Interviewer: The target is a bacterial DUF4160 domain-containing protein: MPTVLREKGFRFYFYSHEPNEPPHVHVDKGGASAKFWLQTGGVASATGFSAHDLTALHRLVRERRMKLLEAWHDFFGT

The starting antibody Fv, numbered sequentially along each chain, is: VH: EVQLVQSGAEVKKPGASVKVSCKASGYTLADYFMHWVRQAPGQGLEWIGGIYPKIGFTYYRRKFQGRVTMTADTSTSTVYMELSSLRSEDTAVYYCARDMSSPDTDEAGILYWGQGTLVTVSS VL: DVQVTQSPSSLSASVGDRVTITCRSSQSLLDSDGKNALSWYLHKPGKAPQLLIYDASNLESGVPDRFSGSGSGTDFTLTISSLQPEDFATYYCLQTRALPETFGQGTKVEIK

Predicted starting complex, target first:
Amino acid sequence: MPTVLREKGFRFYFYSHEPNEPPHVHVDKGGASAKFWLQTGGVASATGFSAHDLTALHRLVRERRMKLLEAWHDFFGT
Amino acid sequence: EVQLVQSGAEVKKPGASVKVSCKASGYTLADYFMHWVRQAPGQGLEWIGGIYPKIGFTYYRRKFQGRVTMTADTSTSTVYMELSSLRSEDTAVYYCARDMSSPDTDEAGILYWGQGTLVTVSS
Amino acid sequence: DVQVTQSPSSLSASVGDRVTITCRSSQSLLDSDGKNALSWYLHKPGKAPQLLIYDASNLESGVPDRFSGSGSGTDFTLTISSLQPEDFATYYCLQTRALPETFGQGTKVEIK
Repeated sequence: MPTVLREKGFRFYFYSHEPNEPPHVHVDKGGASAKFWLQTGGVASATGFSAHDLTALHRLVRERRMKLLEAWHDFFGT
Repeated sequence: EVQLVQSGAEVKKPGASVKVSCKASGYTLADYFMHWVRQAPGQGLEWIGGIYPKIGFTYYRRKFQGRVTMTADTSTSTVYMELSSLRSEDTAVYYCARDMSSPDTDEAGILYWGQGTLVTVSS
Repeated sequence: DVQVTQSPSSLSASVGDRVTITCRSSQSLLDSDGKNALSWYLHKPGKAPQLLIYDASNLESGVPDRFSGSGSGTDFTLTISSLQPEDFATYYCLQTRALPETFGQGTKVEIK
């Protein structure tokens, strides 16, 4: 599972076995994990994060969306 | 100035539903996590759940899962909490409250509170 | 879920007394940024709760400096250095390290 971004203690990565889903990114920090849809910036799932972590994650996904989308398409050949 | 103004007191019968509104002003509703907290007579504060509208996120404490729904209408700057299958134990003052953290700050805590809404469940 | 437990459940004190309230967490509240995700609230009947202390030790703007917070990890303390008449209330700690957020059961501070 390649890491595509590390920022403010968050690790952003893709699962190689999810090529048929809409563009998305997985994020972890410590024992917490989340999945965000890149087209909408919306959360698909989140476990172990605080409310504060989620507002910080939202900012990062929004600010890095184009980079994450480019990385998605490069990784999945789309 | 941040303000949270809640709908008025409600009297309900067991088995009914209640929908409490929380109108926000002085900030952009969608950008902040909104908490719901209640206090039953003679009890402490109890966290119910919350909503972060910008990313479509809701989280409900397990005890309320299946009975509570939180929604937001960003066009009216209003958050709603609906509690169904009401019981006498749900008699409480219900608060909406905004998290102080934002995408641009590292601070965490619940700074801004609504005035509270008394929901009374009695037969 | 993270549990937090306050002690004592109630106390009686006089104006001018030093008051200490503790909050213990079932898990460390220290996050990866080195901040303790614990806040302290004052609550009076008929009023909304009021934030006193955030991040365990930071005094909220407009809160008197007789209030202070300390501790890290699992053990936290709210101290009122010299109790004033307006400080008779119920005090709550809240952990915000992980959802669901959880309040302590409260500490009622009463006039002796």

Designer: All structures and binding outcomes here are computed predictions, not laboratory measurements.

Interviewer: The first mutant has serine in place of both VH Asp104 and VH Ala108. What happens?

Designer: Asp104 forms a salt bridge with target Arg59, and Ala108 rests against target His52. Predicted affinity is lower with the serines, and no reliable pose emerges. Losing the charge pair may matter, but the edits cannot be separated.

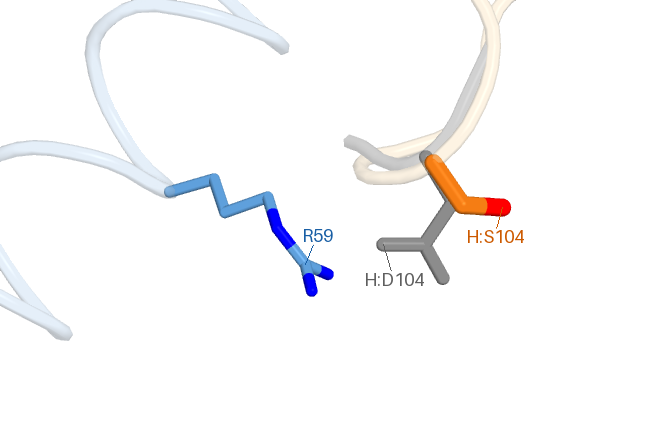
Serine in place of VH Asp104 near target Arg59, with the old side chain gray, the new one orange and target residues blue. The close-ups each come from a single predicted structure, whose polar contacts are dashed; only those that persist from model to model count as bonds in the text.

Interviewer: What about arginine in place of VH Asp104?

Designer: This removes the same bridge to target Arg59, and the mutant is predicted to bind worse. Its placement is uncertain, though repulsion between the arginines is a plausible cause.

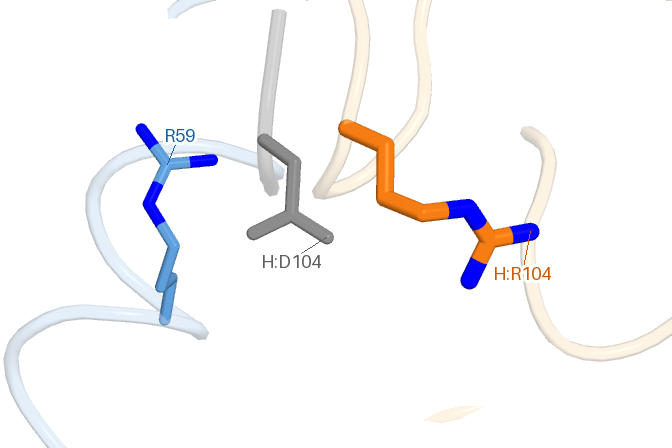
Arginine in place of VH Asp104, near target Arg59.

Interviewer: And isoleucine in place of VH Tyr52, with tyrosine in place of VL Leu99?

Designer: Tyr52 lies against target Leu54, Thr55 and His58, hydrogen-bonding to the histidine. Leu99 touches target Ser50 and shares a backbone hydrogen bond with Phe49. This mutant is inferior by the score. Without a dependable pose, contacts cannot say why.

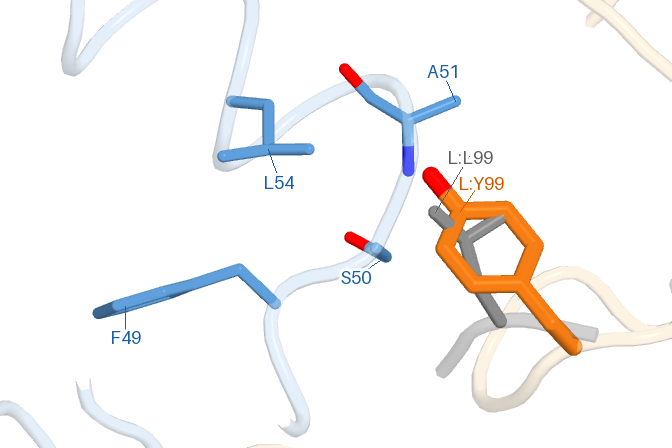
Tyrosine in place of VL Leu99, near target Phe49, Ser50, Ala51 and Leu54.

Interviewer: How does lysine in place of VH Tyr52 fare?

Designer: Giving up the ring on target Leu54, Thr55 and His58 leaves predicted affinity about the same. Lysine keeps Thr55 and the His58 hydrogen bond, suggesting the ring is dispensable, though its neighbours lose some packing. The starting design remains the current lead.

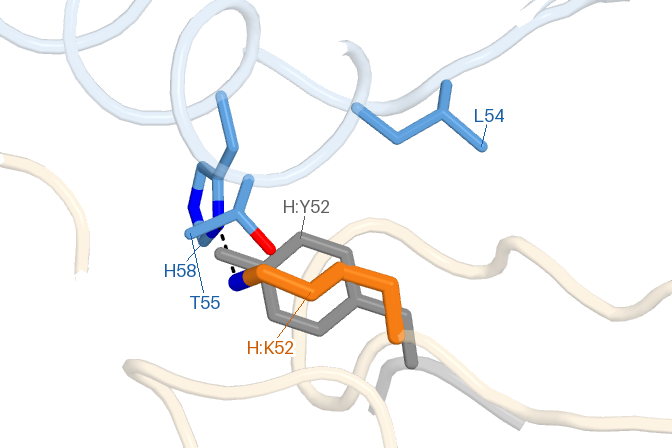
Lysine in place of VH Tyr52, near target Leu54, Thr55 and His58.

Interviewer: What of alanine in place of VL Arg97, with lysine in place of VL Glu101?

Designer: Arg97 only grazes target Gly48, Phe49, Ser50 and Asp53, while Glu101 brushes Ala51. Predicted affinity is far lower, and no trustworthy pose results. Such faint contacts do not explain the drop; perhaps these charges help organise the loop.

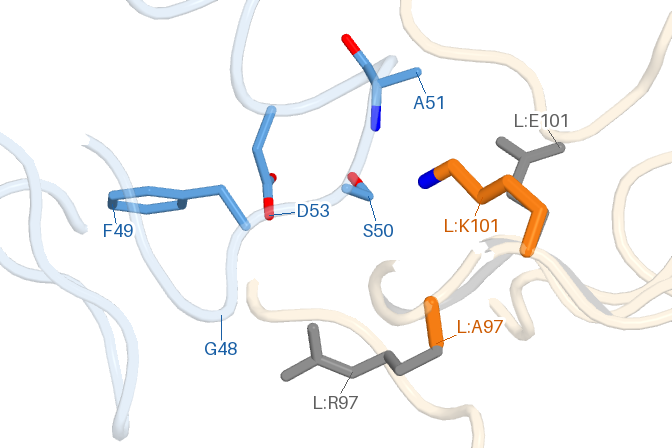
Alanine in place of VL Arg97 and lysine in place of VL Glu101, overlaid on the earlier pose near target Gly48 to Ala51 and Asp53.

Interviewer: And leucine in place of VH Tyr52, with valine in place of VH Gly56?

Designer: Tyr52 covers target Leu54, Thr55 and His58, whereas Gly56 scarcely reaches Val43. The modelled interface improves greatly, making this the current lead. Leucine packs against His58 without a hydrogen bond, and valine finds no lasting partner. VH Pro103 gains target Thr55 but loses its backbone bond to Arg59. Leucine may fit the target helix better, or valine may reshape the loop; neither is isolated.

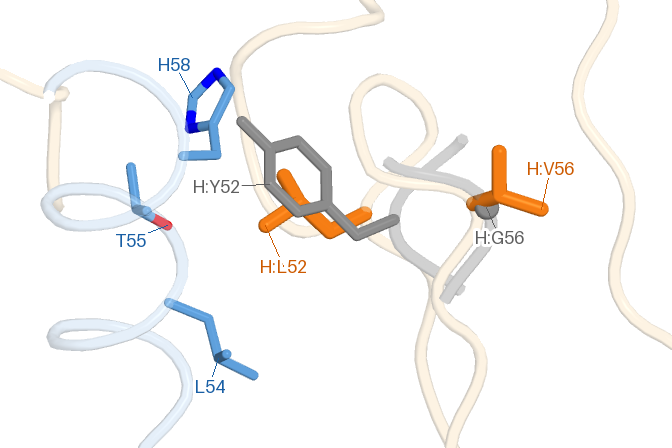
Leucine in place of VH Tyr52 and valine in place of VH Gly56, with target Leu54, Thr55 and His58.

Interviewer: What about phenylalanine in place of VH Asp31, with glutamine in place of VH Pro103?

Designer: Asp31 skims target Thr55, and Pro103 sits against Thr55 and Arg59. The pair is predicted to bind worse. Phenylalanine reaches target His58 and Arg62, while glutamine keeps Arg59 and hydrogen-bonds to Arg62. These gains may not repay losing an acid near arginines, or proline's rigidity.

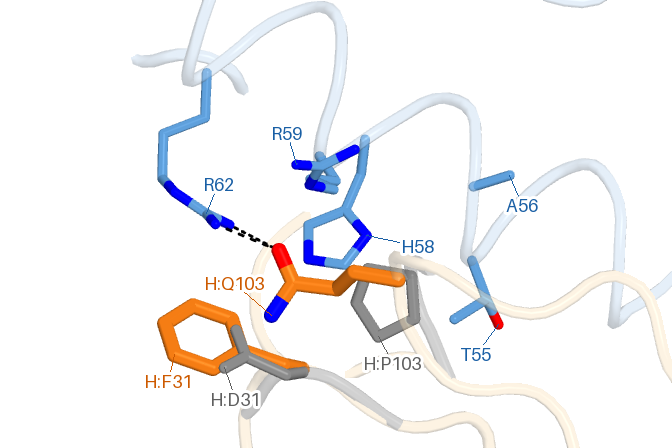
Glutamine in place of VH Pro103 and phenylalanine in place of VH Asp31, near target Thr55, His58, Arg59 and Arg62.

Interviewer: And aspartate in place of VH Lys54?

Designer: Lys54 leans on target His58 and Arg62, bringing positive charges together. Predicted affinity is higher with aspartate, which joins the current lead. It keeps both contacts, hydrogen-bonds to His58 and forms a salt bridge with Arg62. Repulsion has probably become attraction.

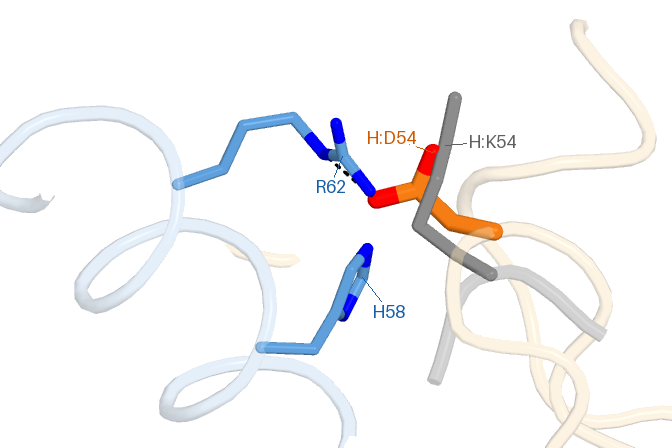
Aspartate in place of VH Lys54, near target His58 and Arg62.

Interviewer: What does tryptophan in place of VH Phe57 do?

Designer: Phe57 covers target Val43 and Leu54. The mutant is level by the score and is not kept. Tryptophan meets the same hydrophobic pair while VH Ile55 loses Val43, so the larger ring seems to add little.

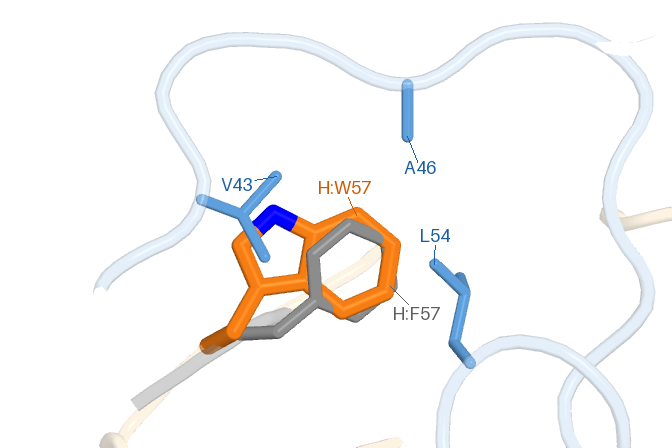
Tryptophan in place of VH Phe57, near target Val43, Ala46 and Leu54.

Interviewer: And histidine in place of VH Ile55, with tryptophan in place of VH Pro103?

Designer: Ile55 contacts target Val43 and His58; Pro103 contacts Thr55 and Arg59. The modelled interface deteriorates. Tryptophan keeps proline's partners, but histidine makes no stable contact, and VH Asp54 loses its bridge to target Arg62. Those losses may explain the result, with either edit potentially responsible.

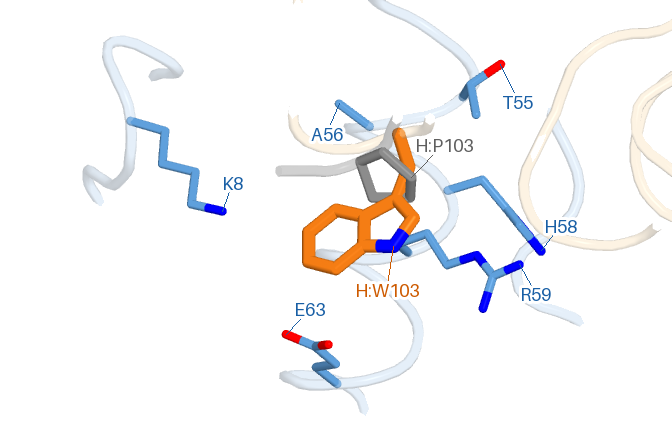
Tryptophan in place of VH Pro103, with target residues including Thr55, His58 and Arg59.

Interviewer: How about glycine back in place of VH Val56, with tyrosine in place of VL Glu101?

Designer: Val56 has no consistent target contact, and Glu101 hardly meets target Ala51. This mutant is superior by the score and becomes the current lead. Tyrosine lies against target Ser50 and Ala51, hydrogen-bonding to the Ala51 backbone, while glycine stays unengaged. VH Asp54 gains a bridge to target Arg59 as VH Asp104 loses its own. Tyrosine's contacts are a plausible reason, though glycine's flexibility may contribute.

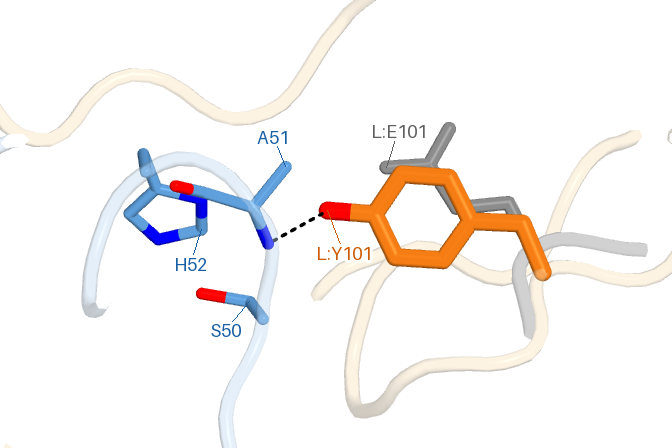
Tyrosine in place of VL Glu101, near target Ser50, Ala51 and His52.

Interviewer: What happens with arginine in place of VH Pro103?

Designer: Proline rests on target Thr55 and Arg59, and replacing it gives lower predicted affinity. Arginine keeps Arg59 and bridges to target Glu63, but loses Thr55. A positive charge beside Arg59, along with the lost packing, probably outweighs the bridge.

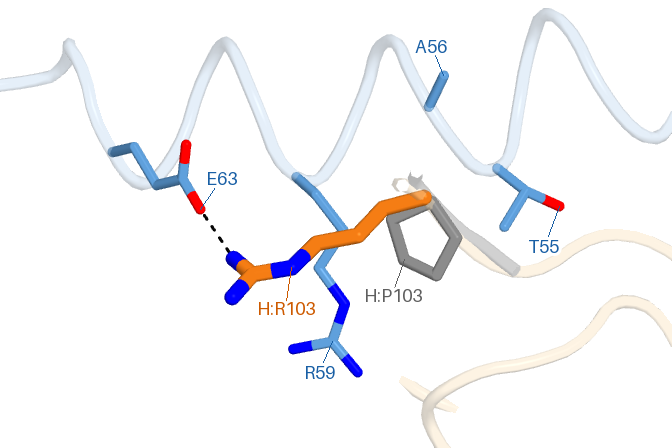
Arginine in place of VH Pro103, near target Thr55, Ala56, Arg59 and Glu63.

Interviewer: And serine in place of VH Ala108, with glutamine in place of VL Ala98?

Designer: Ala108 now just brushes target His52, and Ala98 sits against Gly48. Predicted affinity is essentially unchanged, so neither edit is kept. Serine holds no regular contact and glutamine still meets Gly48, apparently offering nothing new.

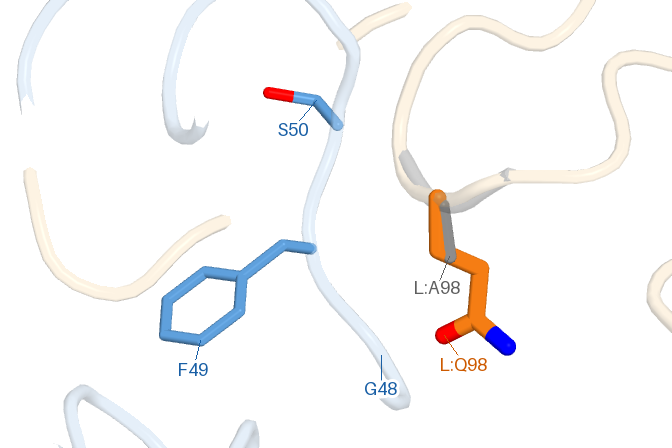
Glutamine in place of VL Ala98, near target Gly48, Phe49 and Ser50.

Interviewer: What of lysine in place of VH Phe57, with alanine in place of VH Pro103?

Designer: Phe57 touches target Val43 and Leu54; Pro103 touches Thr55 and Arg59. The mutant is predicted to bind about equally well, and the current lead stands. Lysine keeps only Val43, while alanine retains both partners and adds target Ala56. VH Tyr59 picks up target Leu54 and His58 as VH Asp54 releases His58, so gains and losses may cancel.

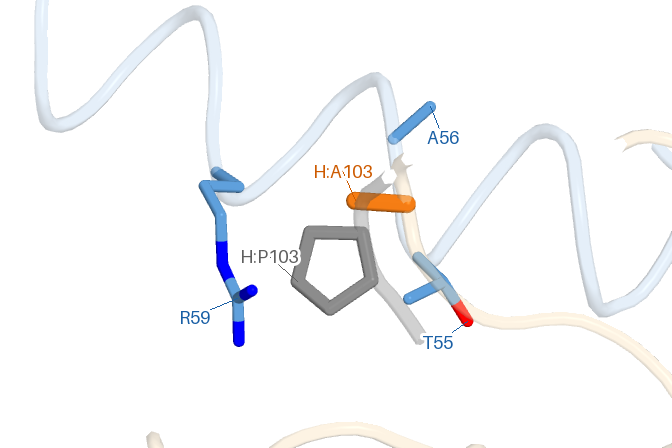
Alanine in place of VH Pro103, near target Thr55, Ala56 and Arg59.

Interviewer: And glutamine in place of VH Asp106?

Designer: Asp106 makes only glancing contact with target His52. The modelled interface holds steady, and the edit is not adopted. Glutamine is just as peripheral, which probably explains why.

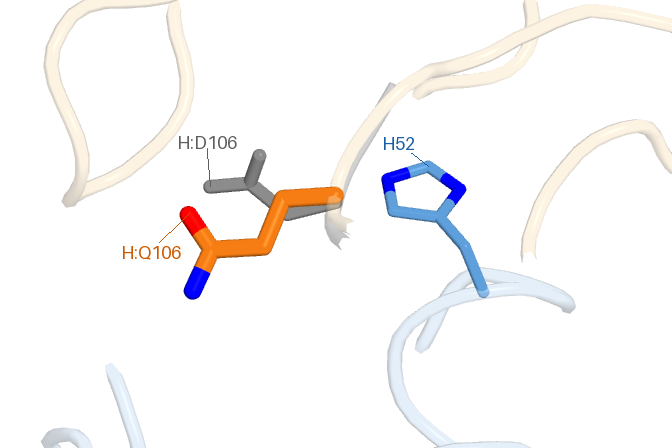
Glutamine in place of VH Asp106, near target His52.

Interviewer: Which design is best overall?

Designer: It has leucine in place of VH Tyr52, aspartate in place of VH Lys54 and tyrosine in place of VL Glu101, and is predicted to bind far better than the start: VH: EVQLVQSGAEVKKPGASVKVSCKASGYTLADYFMHWVRQAPGQGLEWIGGILPDIGFTYYRRKFQGRVTMTADTSTSTVYMELSSLRSEDTAVYYCARDMSSPDTDEAGILYWGQGTLVTVSS VL: DVQVTQSPSSLSASVGDRVTITCRSSQSLLDSDGKNALSWYLHKPGKAPQLLIYDASNLESGVPDRFSGSGSGTDFTLTISSLQPEDFATYYCLQTRALPYTFGQGTKVEIK

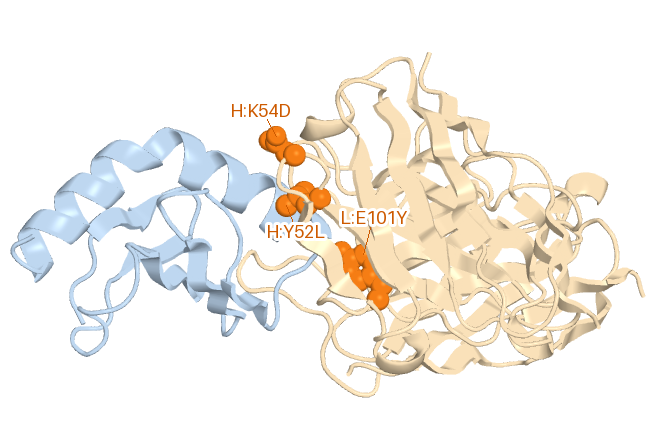
The final complex, with the target pale blue, the binder pale orange and side chains that differ from the start as orange spheres.

Interviewer: What does this target want from a binder?

Designer: The predictions favor acids facing target Arg59 and Arg62, most clearly at VH 54, with VH Asp31 also pairing with Arg59. Around them, they favor nonpolar packing: VH Leu52 and Ile55 at target His58, VH Phe57 over target Val43 and Leu54, and VH Phe33 on target Ala51. VH 57 appears to tolerate other side chains. VH 103 seems to suit something compact, such as proline or alanine.

On VL, the favored arrangement keeps the Leu99 backbone bond to target Phe49 and sets Tyr101 against target Ser50 and Ala51, although that tyrosine, like VH Leu52, is only seen arriving with another edit.

The predictions argue against positive charges at VH 54, 103 or 104, beside the target's arginines. Paired edits also suggest caution with bulk at VH 103, with replacing VH Ile55, and with altering the charges at VL 97 and 101 together.